# Side-chain swaps in a minibinder against a plasmid stabilization protein

The target was a plasmid stabilization protein from the Bacteroidota/Chlorobiota group.

Target sequence: MYSIEVKKSALKELAQITLPYSRKIVEAIDNLATNPRPEGVKKLKGEEAFRIRVADYRIIYTIEDVIKIVEVQRIRHRKDAYKG

Starting binder: MSAAEEARQIKDEYENKMKEIEKLVGSGLTVEEIREMVGEKGFEMVEALYEVRKKYKIPKFSAVFEDANEAFEKELRKIERLLRRKERRERRQ

Here is the predicted structure of the unmutated complex.
Amino acid sequence: MYSIEVKKSALKELAQITLPYSRKIVEAIDNLATNPRPEGVKKLKGEEAFRIRVADYRIIYTIEDVIKIVEVQRIRHRKDAYKG
Amino acid sequence: MSAAEEARQIKDEYENKMKEIEKLVGSGLTVEEIREMVGEKGFEMVEALYEVRKKYKIPKFSAVFEDANEAFEKELRKIERLLRRKERRERRQ
């Protein structure tokens, strides 16, 4: 079972999301503790991160298998993922 | 104090702060300024609840967040309605 850590910036993004999506996102994050590579996960090109989809949101996280930590890096709406 | 009691206090503080912000809707502050205050208070509550989870070593991320989501739904709908009314009045002027 992995420990779940969430970056401060991801907490801020979560706080701005409406209740139906926030609940689903939080539940998906919890499930990463027992299965850090769920069905539908994708490894992001060019970085050491993984992505899962929850409704119109992307949860971007890292996995450290040796010490069993999952850290949530970002939570982005599909439309906002492009903005740089 | 228990984790549940700390979470309840954090939620109550958020609700009180939101009621204070509601009183500012009729002030000279812009809708944008009020929305920024609203966002800041939401983030403060979520961060405080995350720290309670760490303090009490609660494994489930969701367990601390249920009150946050409940408080968001309760307070955000109310203030969003007030802000939309303010925007309409400002556009007519």

All structures and effects described here are a model's predictions, unverified by experiment.

## Phenylalanine for Val46, proline for Ser62

Against the starting design, the first reference, phenylalanine in place of Val46 with proline in place of Ser62 lost heavily on predicted binding. No reliable complex emerged. Val46, in binder helix 2, had rested against target Leu11 and Ala15, where a ring may not fit. Ser62, in helix 3, had hydrogen-bonded to target Asp30 through backbone and side chain, whereas proline has no donor. Either swap could have been responsible.

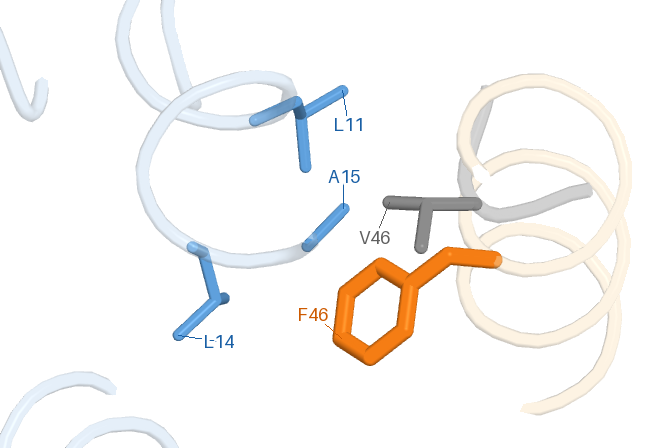
Phenylalanine (orange) in place of Val46 (gray), near target Leu11, Leu14 and Ala15 (blue). Here and below, any dashes link polar atoms that lie close in one sampled model; the text counts only contacts that most of the models share.

## Tyrosine for Phe65

With tyrosine in place of Phe65, the target was predicted to be engaged about as well as by the reference. This helix 3 ring still lay against target Leu14 and Val26, and gained a hydrogen bond to the Leu14 backbone. That bond may only have repaid the cost of desolvating the hydroxyl. Phe65 was retained.

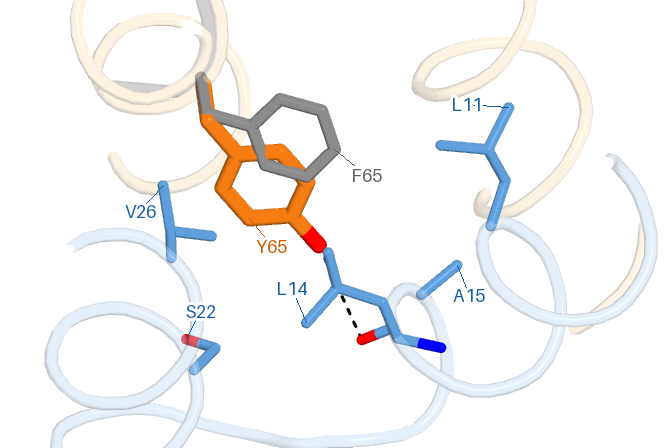
Tyrosine in place of Phe65, near target Leu14 and Val26.

## Asparagines for Phe43 and Arg53

Asparagines in place of Phe43 and Arg53, both in helix 2, amounted to a predicted setback. Phe43 had covered target Lys8, Leu11 and Lys12; asparagine kept only Lys12, while hydrogen-bonding to target Gln16. Asn53 lost arginine's bond to the target Ile4 backbone. Although binder Lys54 took over that bond, the smaller side chains probably left too much surface uncovered.

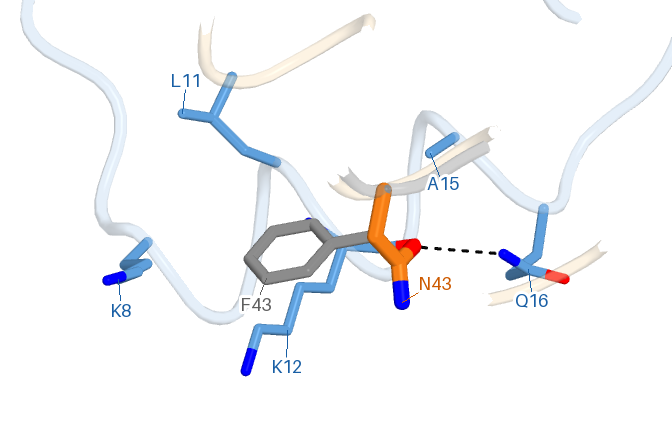
Asparagine in place of Phe43, near target Lys8, Leu11, Lys12 and Gln16.

## Tyrosine for Glu73

Against the reference, tyrosine in place of Glu73 was predicted to bind far more weakly. The helix 4 glutamate had leaned on target Leu19, and the variant could not be placed reliably. A rigid ring may suit this target loop less well than a flexible, polar side chain.

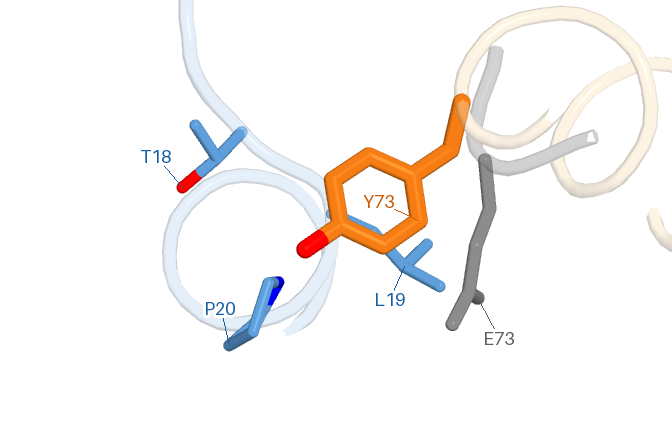
Tyrosine in place of Glu73, overlaid on the reference pose near target Thr18, Leu19 and Pro20.

## Methionine for Phe43, proline for Lys60

With methionine in place of Phe43 and proline in place of Lys60, modelled engagement was far worse. No dependable pose was found. Methionine lacks the flat face that Phe43 presented to target Leu11, and proline may have distorted the binder loop where Lys60 met target Asp30. The two effects could not be separated.

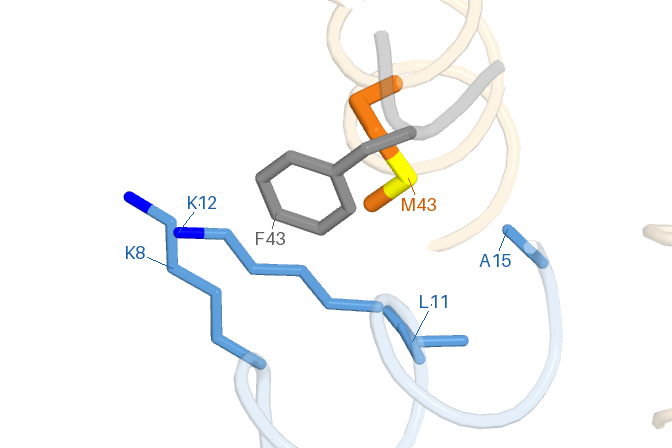
Methionine in place of Phe43, near target Lys8, Leu11 and Lys12.

## Alanine for Gly42, glutamine for Glu47

Alanine in place of Gly42 with glutamine in place of Glu47 gave a predicted improvement. Glycine had only grazed target Ala15, whereas alanine's methyl settled against it and may also have stabilized helix 2. Gln47 gave up the salt bridge to target Lys8, which thus appeared dispensable. Neither swap was tested alone, and both entered the new reference.

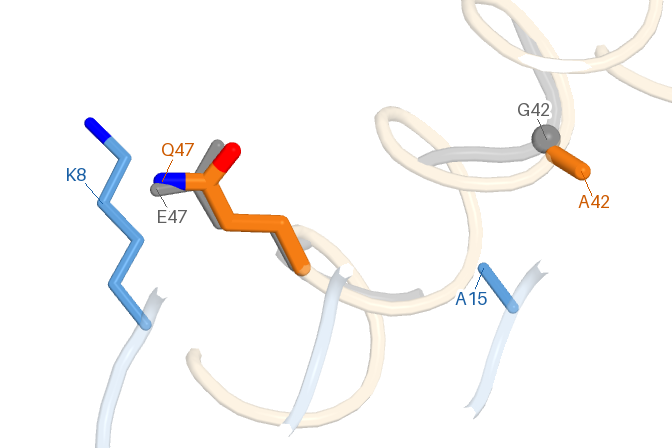
Alanine and glutamine in place of Gly42 and Glu47, near target Ala15 and Lys8.

## Arginine for Leu76

Against the updated reference, arginine in place of Leu76 won on predicted binding. Leucine had made no lasting contact from helix 4. The longer arginine lay against target Thr18 and hydrogen-bonded to the Ala15 backbone, plausibly satisfying an exposed carbonyl near the end of a target helix. The swap was carried forward.

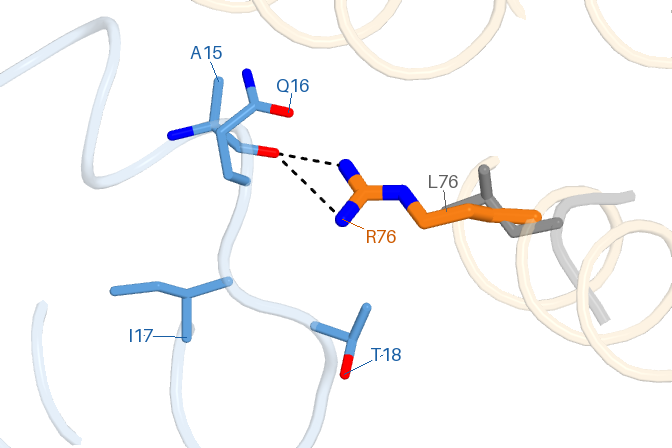
Arginine in place of Leu76, beside target Ala15, Gln16, Ile17 and Thr18.

## Arginine for Glu66, aspartate for Asn69

With arginine in place of Glu66 and aspartate in place of Asn69, predicted engagement was better. Binder loop position 66 made no persistent contact in either form. Asn69, in helix 4, had by then only brushed target Leu19 and Ser22; aspartate sat against Leu19 and formed a salt bridge with target Arg23. Binder Glu70 also gained contact with Leu19 and Arg23. Charge pairing was a plausible cause, though an indirect effect of Arg66 remained possible. Both swaps joined the reference.

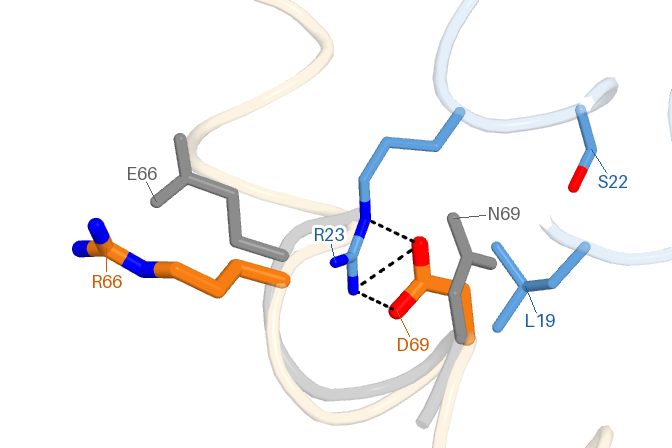
Arginine and aspartate in place of Glu66 and Asn69, with target Leu19, Ser22 and Arg23.

## Methionine for Ala42

Methionine in place of Ala42 was a predicted setback. It still touched target Ala15, but the backbone hydrogen bond that binder Gly39 made to target Gln16 in the reference disappeared. The extra bulk may have pushed this end of helix 2 away.

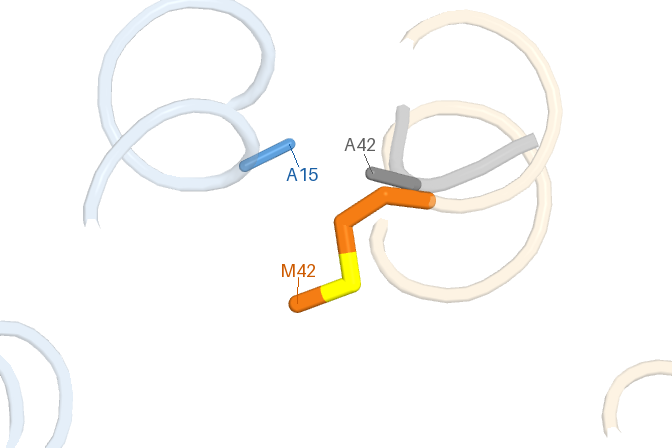
Methionine in place of Ala42, facing target Ala15.

## Alanine for Val46, lysine for Arg53

Against the reference, alanine in place of Val46 with lysine in place of Arg53 lost on modelled binding. Alanine reached target Leu11 but no longer Ala15. Lysine kept the charge yet only skimmed target Ile4, without arginine's bond to its backbone. Either shortening could explain the result.

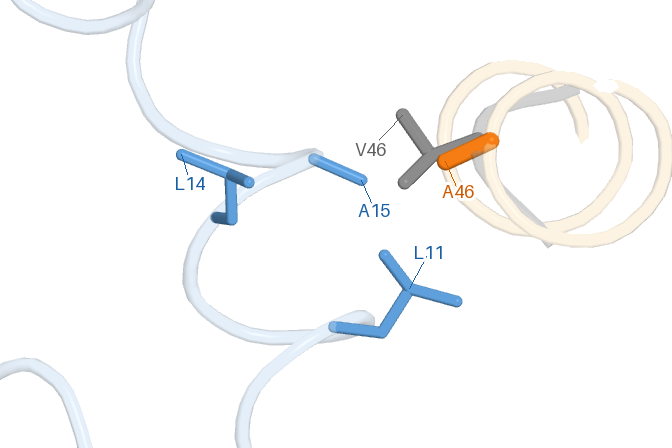
Alanine in place of Val46, near target Leu11, Leu14 and Ala15.

## Tyrosine for Phe43, phenylalanine for Glu73

With tyrosine in place of Phe43 and phenylalanine in place of Glu73, computed engagement was far worse. Tyr43 preserved the contacts with target Lys8, Leu11 and Lys12. Phe73 kept target Leu19, but both it and binder Arg76 lost touch with target Thr18. These modest shifts did not fully explain the drop, although the earlier tyrosine at position 73 cast suspicion on a ring there.

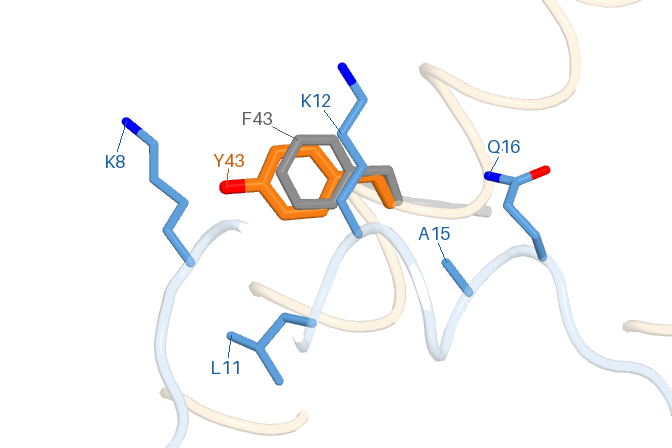
Tyrosine in place of Phe43, near target Lys8, Leu11 and Lys12.

## Tyrosine for Glu70, phenylalanine for Arg76

Tyrosine in place of Glu70 with phenylalanine in place of Arg76 produced a large predicted setback. The binder adopted a different pose. Tyr70 made no sustained contact, forfeiting glutamate's salt bridge to target Arg23. Phe76 lay along target Gln16, Ile17 and Thr18, but its ring could not donate a hydrogen bond to the Ala15 backbone. Helix 4 had apparently lost two polar anchors.

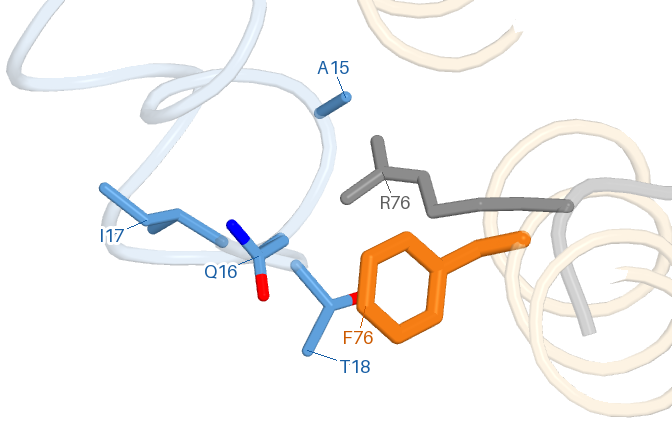
Phenylalanine in place of Arg76, with the earlier binder overlaid on the new pose beside target Ala15 to Thr18.

## Leucine for Glu70

Against the reference, leucine in place of Glu70 was predicted to bind more weakly. Leucine maintained contact with target Leu19 but lost both the packing and the salt bridge with target Arg23. This isolated swap suggested that complementing the arginine mattered more than adding hydrophobic surface.

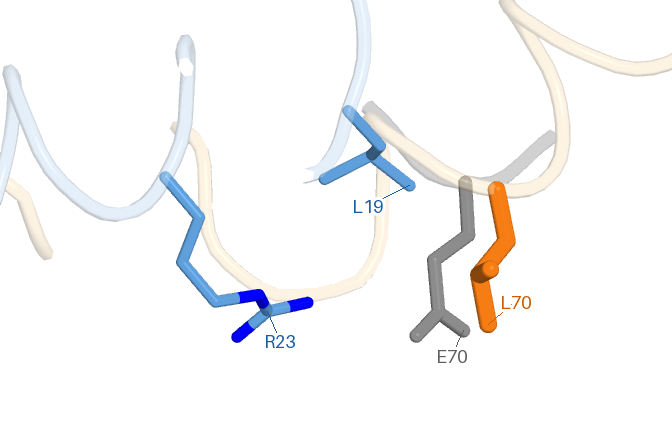
Leucine in place of Glu70, near target Leu19 and Arg23.

## Glutamate for Asp69, aspartate for Glu73

With glutamate in place of Asp69 and aspartate in place of Glu73, the target was engaged about equally well in the model. Glu69 traded the salt bridge to target Arg23 for a hydrogen bond to target Ser22. Asp73 lost target Thr18, while both residues still touched Leu19. Acids of either length seemed tolerated, at least in this combination, and the reference stood.

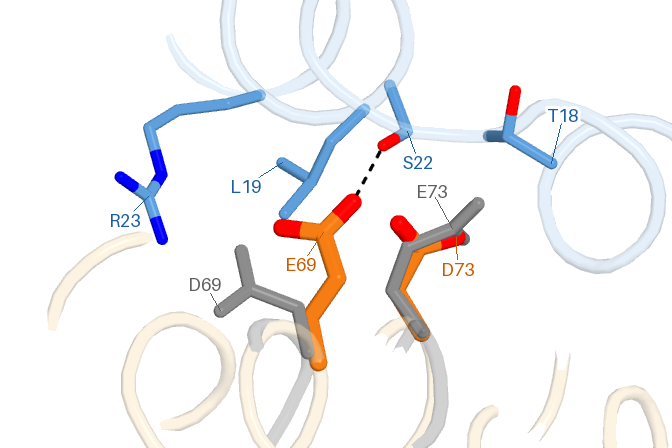
Glutamate and aspartate in place of Asp69 and Glu73, near target Thr18, Leu19, Ser22 and Arg23.

## Lysine for Tyr50, arginine for Glu70

Lysine in place of Tyr50 with arginine in place of Glu70 was a large predicted setback. From helix 2, Tyr50 had covered target Val6 and Leu11 and hydrogen-bonded to Glu5 and the Val6 backbone. In an altered pose, lysine instead met target Asp30 and Asn31. Arg70 only grazed target Leu19 and was probably repelled by Arg23. Either swap might have dislodged the binder.

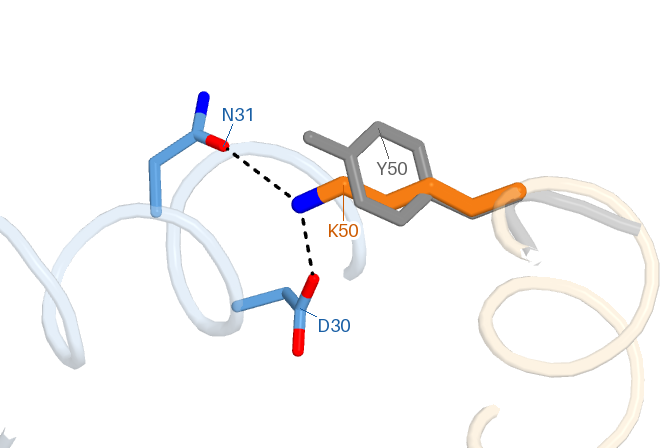
Lysine in place of Tyr50, with the earlier binder overlaid on the new pose near target Asp30 and Asn31.

## Tyrosine for Ala42, leucine for Phe61

Against the reference, tyrosine in place of Ala42 with leucine in place of Phe61 lost on computed binding. Tyr42 touched target Ala15, but as with methionine, binder Gly39 lost its bond to target Gln16. Binder Phe43 also slipped off target Lys8 and Leu11. In helix 3, Leu61 contacted target Ile29 instead of Val26 and kept its backbone bond to Asp30. Crowding at position 42 was plausible, though leucine may have contributed.

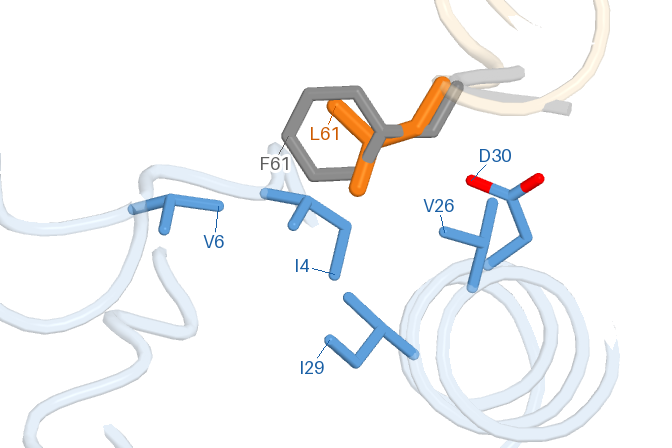
Leucine in place of Phe61, near target Val26, Ile29 and Asp30.

## Resulting design and target preferences

The best design carried Ala42, Gln47, Arg66, Asp69 and Arg76, and was predicted to bind far better than the starting binder, with a confidently modelled interface.

Its sequence: MSAAEEARQIKDEYENKMKEIEKLVGSGLTVEEIREMVGEKAFEMVQALYEVRKKYKIPKFSAVFRDADEAFEKERRKIERLLRRKERRERRQ

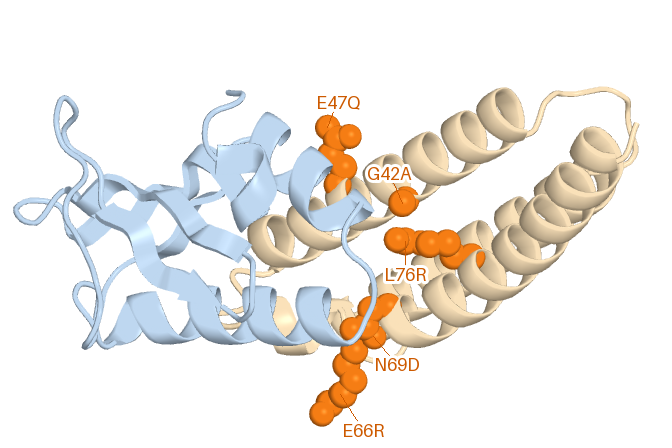
The complete complex, with the target pale blue, the binder pale orange and the swapped side chains as orange spheres.

The predictions favored a hydrophobic center, with binder Phe43, Val46 and Tyr50 around target Leu11 and a small alanine at position 42 opposite target Ala15. They also favored keeping binder Arg53 at the target Ile4 backbone, Phe61 against target Val26, and Lys60 and Ser62 at target Asp30. Apart from position 42, these preferences rested on paired swaps alone.

Along binder helix 4, the predictions favored polar side chains: acids at 69 and 70 near target Arg23, an acid at 73 beside target Leu19, and arginine at 76 to reach the target Ala15 backbone. They disfavored bulk at 42, rings at 73 and loss of the charge at 70, and, less certainly, prolines at 60 or 62.